# Substitutions in a minibinder against a Streptomyces acetyltransferase

The target was a putative acetyltransferase from Streptomyces, possibly one domain of the full protein. The site spanned its N-terminal strand, a second strand with the loop after it, and nearby helices and loops. The binder was a 92-residue minibinder.

Target sequence: MGFTTLEGDPPQGVLGMMFVDPDAIGKGVGRLLFQHAVATARPLGFTQFTIDADPHAEPFYEAMGAVPVGVVPSGSIPGRTLTQLLRSIPG

Starting design: MSPFLRFLRENGQNLPEGITERDARRLRRLYRRLRRVIERDPRRARRIARRILRIYLRAIRRRPGRSILFVEGRTYDFRFRPGEEEEDEEEQ

In silico complex, binder last:
């Protein structure tokens, strides 16, 4: 399947990476990983996290309930920007 | 951009820009190894999880701190500082 990372201290974090095994791409793994990350982050004390989304991934994170809150410059690719999204973790 | 990295990014991955093709191949290999040992060798699984997080933290060139890996229904929670191996190994 894959893995995802969360960095920072509660209550605010950054979901910095989502990696899906190439053999599992197209099987809904990203949704499972994201939902699992939210479910696990809540008891750890996180109330929100941000995602700096690759353009290909932005619609995915919006479908997962994250809301665009800004744009950040790409650090590696000149002239490219990333959408920063915020996912609230109620409860 | 390499064909492997392009394929990953076009198929729903969210990888920091500092991840090279070599890093992505290493991450896949480490993830698959972690999955194989996660149930039967927890100490090795945690060491592999630490390596995955080190690749990620180096790639983002961010000041390390608390980083958590979510994989296969488990969490691996680490605290990283520049130049430190582990603070948690001090049990005294």
């Amino acid at each position: 399947m894959g893995f995802t990372t969360l960095e920072g201290d509660p209550p605010q974090g950054v979901l910095g990476m989502m990696f899906v095994d190439p053999d599992a791409i197209g099987k809904g793994v990203g949704r499972l990983l994201f939902q699992h990350a939210v479910a696990t982050a809540r008891p750890l004390g996180f109330t929100q996290f941000t995602i700096d989304a690759d353009p290909h991934a932005e619609p995915f994170y919006e479908a997962m309930g994250a809301v665009p809150v800004g744009v950040v410059p790409s650090g590696s690719i000149p002239g490219r920007t990333l959408t920063q999204l915020l996912r609230s973790i109620p409860g | 951009m390499s064909p492997f990295l392009r394929f990953l990014r076009e198929n729903g991955q969210n990888l920091p820009e500092g991840i090279t093709e070599r890093d992505a191949r290493r991450l896949r290999r480490l993830y698959r190894r972690l999955r194989r040992v996660i149930e039967r060798d927890p100490r090795r699984a945690r060491r592999i999880a630490r390596r995955i997080l080190r690749i990620y933290l180096r790639a983002i060139r961010r000041r390390p701190g608390r980083s958590i890996l979510f994989v296969e229904g488990r969490t691996y929670d680490f605290r990283f500082r520049p130049g430190e191996e582990e603070e948690d190994e001090e049990e005294q």

All structures and outcomes were computed, with each verdict coming from a predicted complex and none from an experiment. Each trial modified the baseline, meaning the best design up to that point, and was compared with it. Substitutions always refer to the binder.

Trial 1. R66Q left predicted binding unchanged, and the baseline stayed. Both residues, in the binder's first strand, made a backbone-to-backbone hydrogen bond with target G8, a contact that needs no particular side chain.

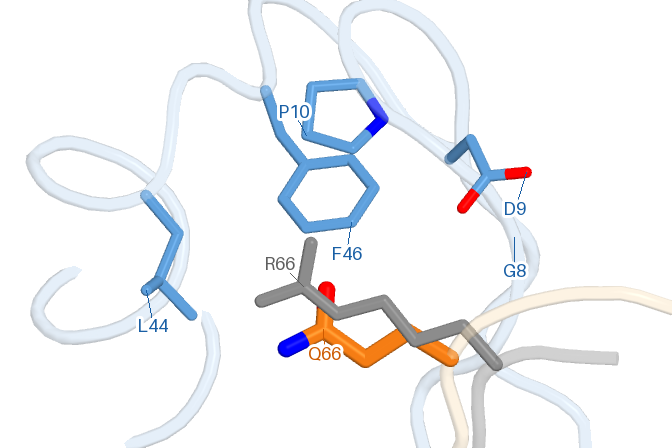
R66Q near target G8, D9 and P10, with the old side chain in gray, the new one in orange and target residues in blue. Each close-up shows one of several predicted models, with close polar atoms joined by dashes; only those that persist from model to model count as bonds in the text.

Trial 2. Q13V/F70T made no appreciable difference to predicted binding and was not kept. In the loop after the first helix, V13 still packed on target F19 and V20 but lost the hydrogen bond to the V20 backbone. In the first strand, T70 kept the backbone bond to target T4 while giving up packing on L6 and T40.

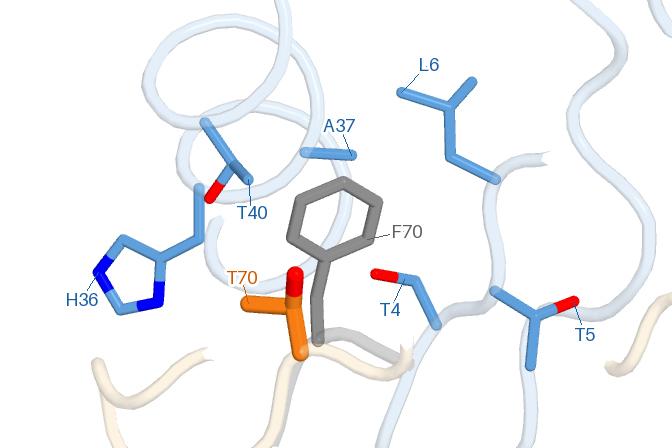
F70T beside target T4, L6, H36, A37 and T40.

Trial 3. With Q13I, predicted binding was again unchanged, and the baseline stood. Isoleucine packed on target F19 and V20 without glutamine's hydrogen bond. That bond appeared dispensable, at least when a nonpolar side chain covered the same surface.

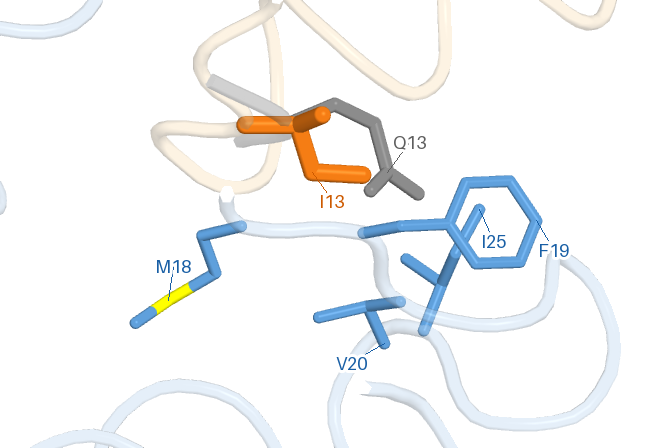
Q13I beside target M18, F19, V20 and I25.

Trial 4. L8H/E72L was predicted to diminish binding and was discarded. Both original residues had only grazed the target, and the variant bound in a different pose. There, H8 in the first helix hydrogen-bonded to the backbone of target G16 and packed on M17 and Y61. Loop residue L72 made a backbone bond with target G2 and packed on V29, L32 and L33. These new contacts evidently did not make up for leaving the original arrangement.

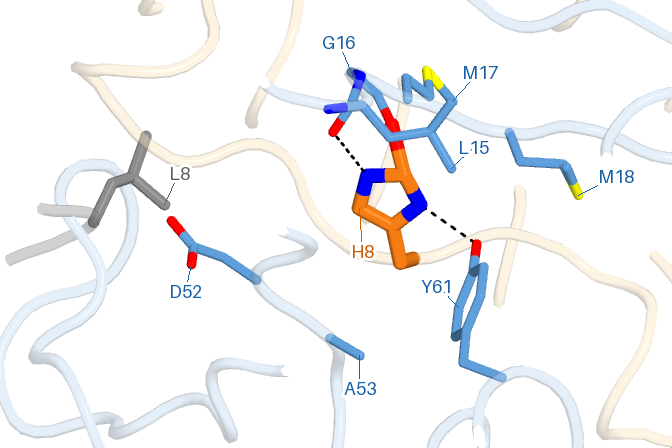
L8H near target G16, M17 and Y61, with the old binder laid onto the variant's pose.

Trial 5. R35A/G73I sharply reduced predicted binding and was dropped. The variant could not be placed on the target with confidence. R35, in the second helix, had lain at the edge of target M1 and D21, and loop residue G73 had brushed target H36. Removing a positive charge near D21 or restricting a glycine loop could each have been responsible.

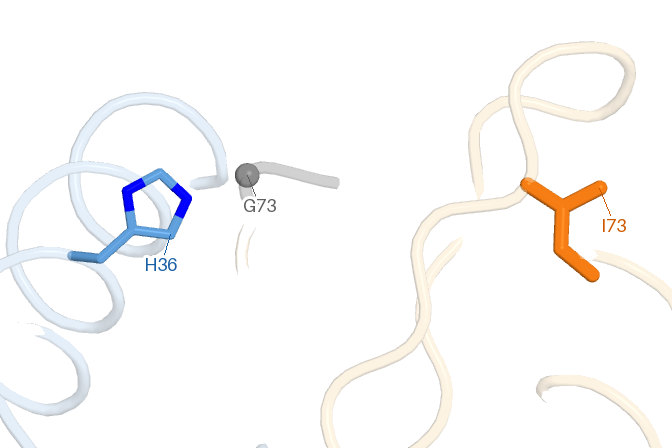
G73I near target H36, with the variant laid onto the baseline's pose.

Trial 6. R32K/R35D was predicted to impair binding severely, so the baseline remained. No reliable pose emerged. R32, in the second helix, had formed salt bridges with target D21 and D23. Lysine preserved its charge, whereas D35 brought an acid toward this acidic patch. Together with trial 5, this suggested a role for R35, although it was never changed alone.

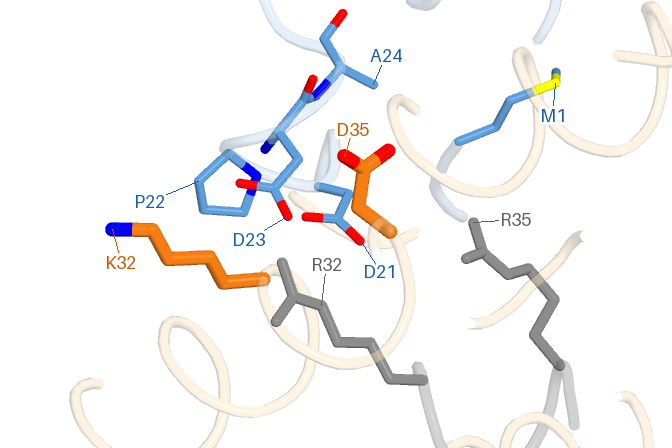
R32K/R35D near target M1, D21 and D23, with the variant laid onto the baseline's pose.

Trial 7. E17S/F70H had no clear effect on predicted binding and was not adopted. Loop residue E17 had hydrogen-bonded to target S74 and packed on S74 and S76. Serine instead hydrogen-bonded to S76 and the S74 backbone, a reasonable match for this polar loop. H70, like T70 before it, lost its packing but kept the backbone bond to target T4.

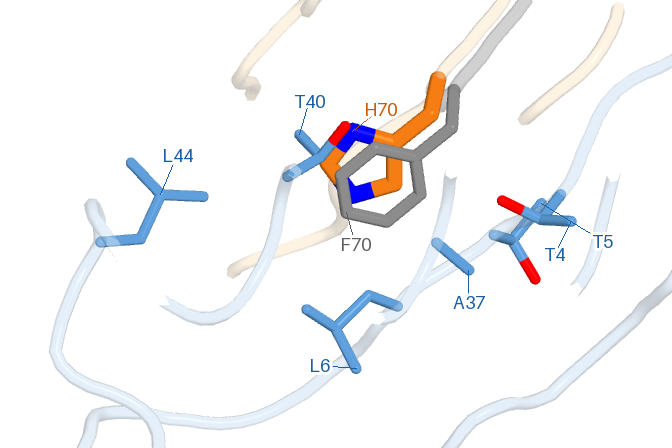
F70H beside target T4, L6, A37 and T40.

Trial 8. I68M improved predicted binding and became the baseline. This first-strand position kept its backbone bond with target L6, while its packing extended from target F46 alone to L6, L44 and F46. The longer, flexible methionine probably filled this hydrophobic patch better than branched isoleucine. Binder T75 also gained a hydrogen bond to target H36.

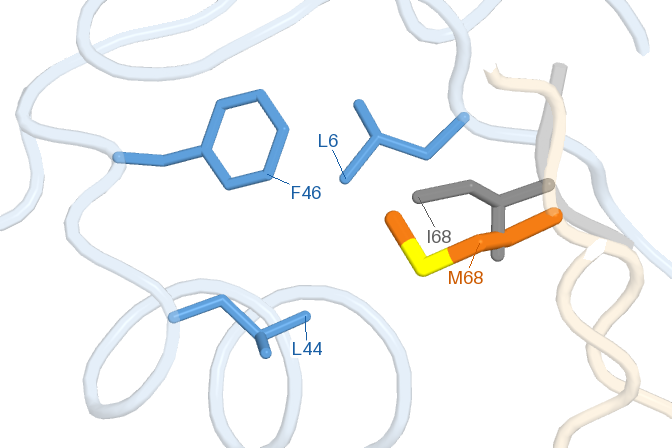
I68M among target L6, L44 and F46.

Trial 9. Q13S/F70L was predicted to boost binding and was carried forward. S13 kept the hydrogen bond to the target V20 backbone but shed the packing on F19 and V20. L70 retained the backbone bond to target T4 and packing on H36, A37 and T40, losing side-chain contact with T4 and L6. Binder L8 gained packing on target P22. The smaller residues may have let the surfaces settle together, but neither substitution was isolated.

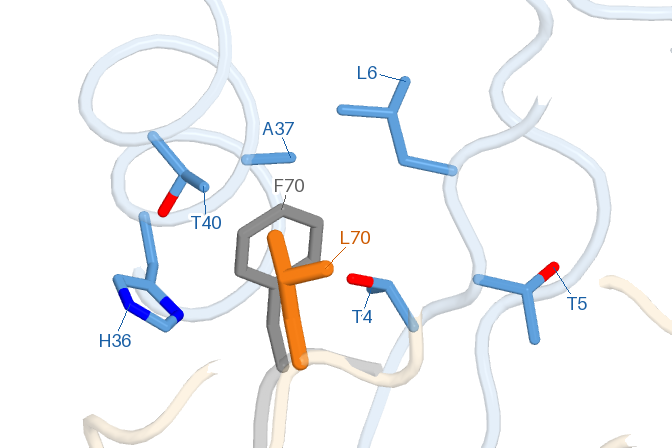
F70L beside target T4, L6, H36, A37 and T40.

Trial 10. Predicted binding was unchanged by E72D, which was not retained. Both acids only skirted target M1 and G2, so shortening this loop side chain had little interface to disturb.

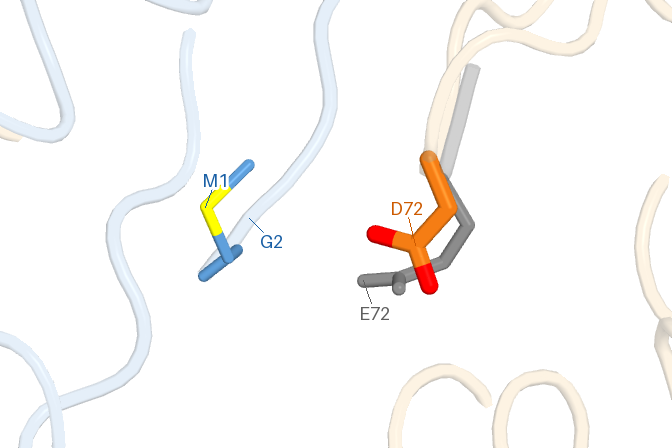
E72D near target M1 and G2.

Trial 11. S67A greatly reduced predicted binding and was discarded. S67, in the first strand, had made marginal contact with target L6 and E7. The pose changed, leaving A67 loosely beside target T4 and T5. Such sparse contacts did not explain so large an effect.

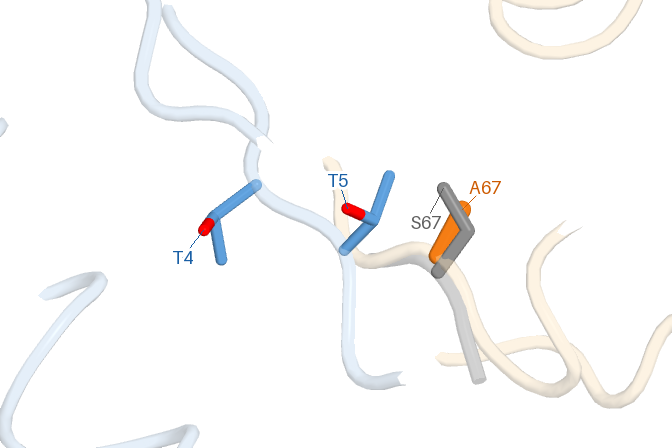
S67A near target T4 and T5, with the old binder laid onto the variant's pose.

Trial 12. L27Y/R79A was predicted to diminish binding strongly and was not kept. The model found no dependable pose. L27, in the second helix, had packed on target F3 and M17, where a larger, partly polar tyrosine might not fit. R79A also removed a salt bridge from the second strand to target D9, so either substitution could have caused the loss.

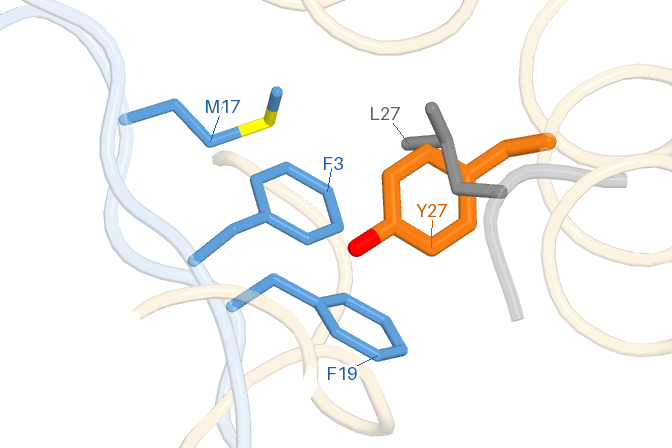
L27Y near target F3, M17 and F19, with the variant laid onto the baseline's pose.

Trial 13. G18N/R28W improved predicted binding, giving a new baseline. In the loop, N18 hydrogen-bonded to target S76, which glycine had scarcely reached. In the second helix, W28 kept arginine's packing on target F19 and P22 and traded a salt bridge with D23 for a hydrogen bond to D21. An indole ring plausibly suits a nonpolar surface bordered by an acid, though the gain belonged to the pair. It came despite binder R32 losing its salt bridge with target D21.

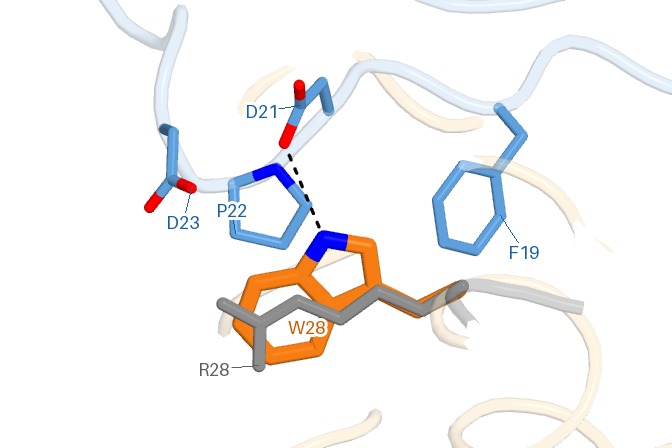
R28W beside target F19, D21, P22 and D23.

Trial 14. R66M/L69F was predicted to impair binding greatly, and the baseline held. M66 kept the backbone bond to target G8 but lost packing there and the salt bridge to D9 that R66 made in this baseline. F69, in the same strand, still packed on target F3, but binder L27 lost contact with F3 and binder L53 with target T5. The larger ring may have crowded its neighbours. Glutamine had been tolerated at position 66, but before that salt bridge appeared, so the cause remained open.

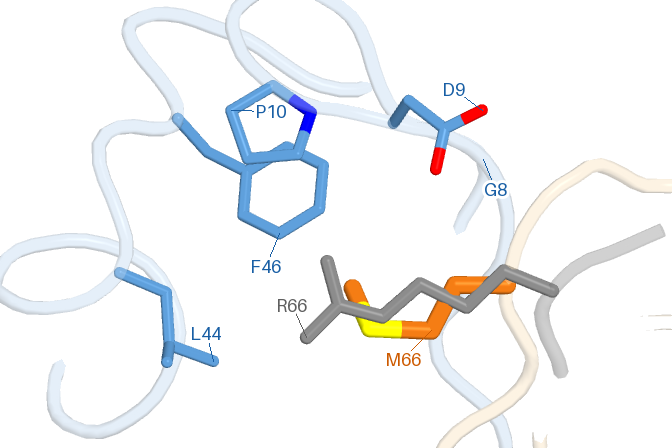
R66M near target G8, D9 and P10.

Trial 15. L15Y/P16G reduced predicted binding and was dropped. Both original loop residues had packed on target M17. Y15 made no persistent contact, and G16 only approached target D54. Losing this nonpolar cover, along with proline's rigidity, probably loosened the loop.

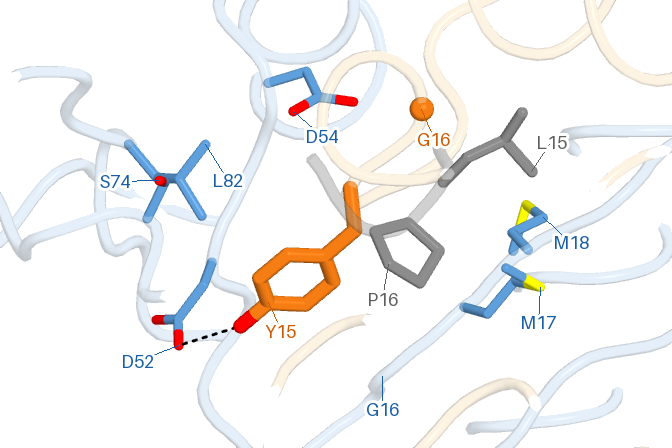
L15Y/P16G near target G16, M17, M18 and D54.

Trial 16. N14H/S67L was predicted to boost binding and became the baseline. In the loop, H14 preserved the backbone bond with target M18. It packed on target M17 and I51, replacing asparagine's packing on A57 and Y61 and its hydrogen bonds to the D52 and D54 backbones. L67 packed on target E7, showing that the serine hydroxyl was not essential in this setting. Added packing may explain the gain, but the two contributions were not separated.

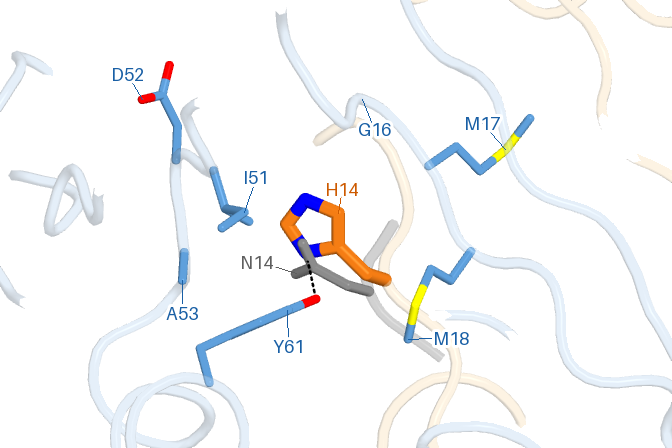
N14H among target M17, M18, I51, D52 and Y61.

Trial 17. With E17D/R61M, predicted binding was greatly reduced, and the baseline was retained. D17 still hydrogen-bonded to target S74 and still lay near the like charge of D54, but lost packing on S74 and L82 and a bond to the G75 backbone. Loop residue R61 had just reached target G75, and M61 made no lasting contact. Because uncharged S17 had been tolerated earlier, repulsion with fewer compensating contacts was one possible cause. R61M could equally have mattered.

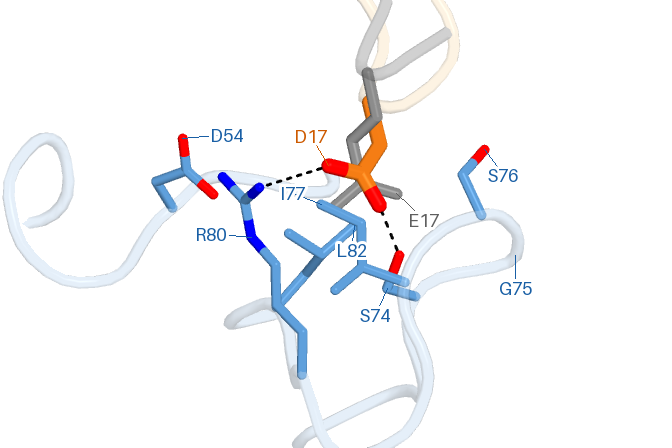
E17D near target D54, S74, G75 and L82.

The best design came from trial 16 and carried Q13S/N14H/G18N/R28W/S67L/I68M/F70L. Its predicted binding was far better than that of the starting design, and its interface was modelled with confidence.

Final design: MSPFLRFLRENGSHLPENITERDARRLWRLYRRLRRVIERDPRRARRIARRILRIYLRAIRRRPGRLMLLVEGRTYDFRFRPGEEEEDEEEQ

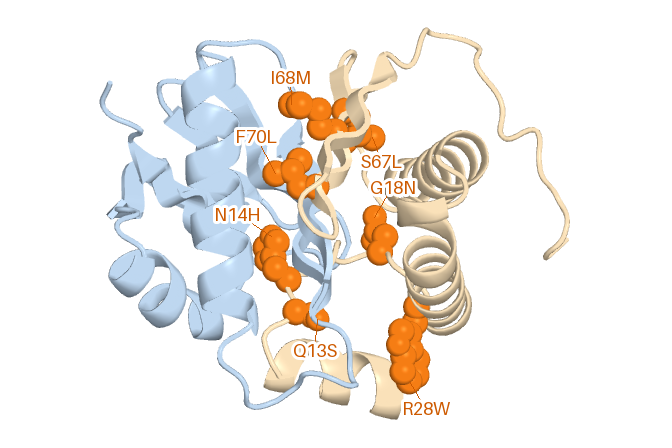
The final complex, with the target in pale blue, the binder in pale orange and side chains that differ from the start as orange spheres.

The predictions favored a binder strand paired through its backbone at positions 66, 68 and 70 with target G8, L6 and T4. Methionine at 68, reaching target L6, L44 and F46, was the only single substitution that improved predicted binding. Position 70 accepted varied side chains and ended as leucine, as did 67. Target F3 was covered by binder L27, Y31, I52, L69 and V71, and target M17 by binder H14, L15, P16, L27 and Y56. Binder W28 lay against target F19 and P22, while S13 and E17 supplied hydrogen bonds to target V20 and S74. Arginines complemented the target's acids, with binder R35 at D21, R62 at E7, and R66 and R79 at D9.

The predictions disfavored alanine at 67. They also disfavored variants that put aromatic rings at 15, 27 or 69, removed R35, R61 or R79, shortened E17 to aspartate, or combined H8 with L72. Apart from S67A, these cautions came from paired substitutions and cannot be assigned to a single residue.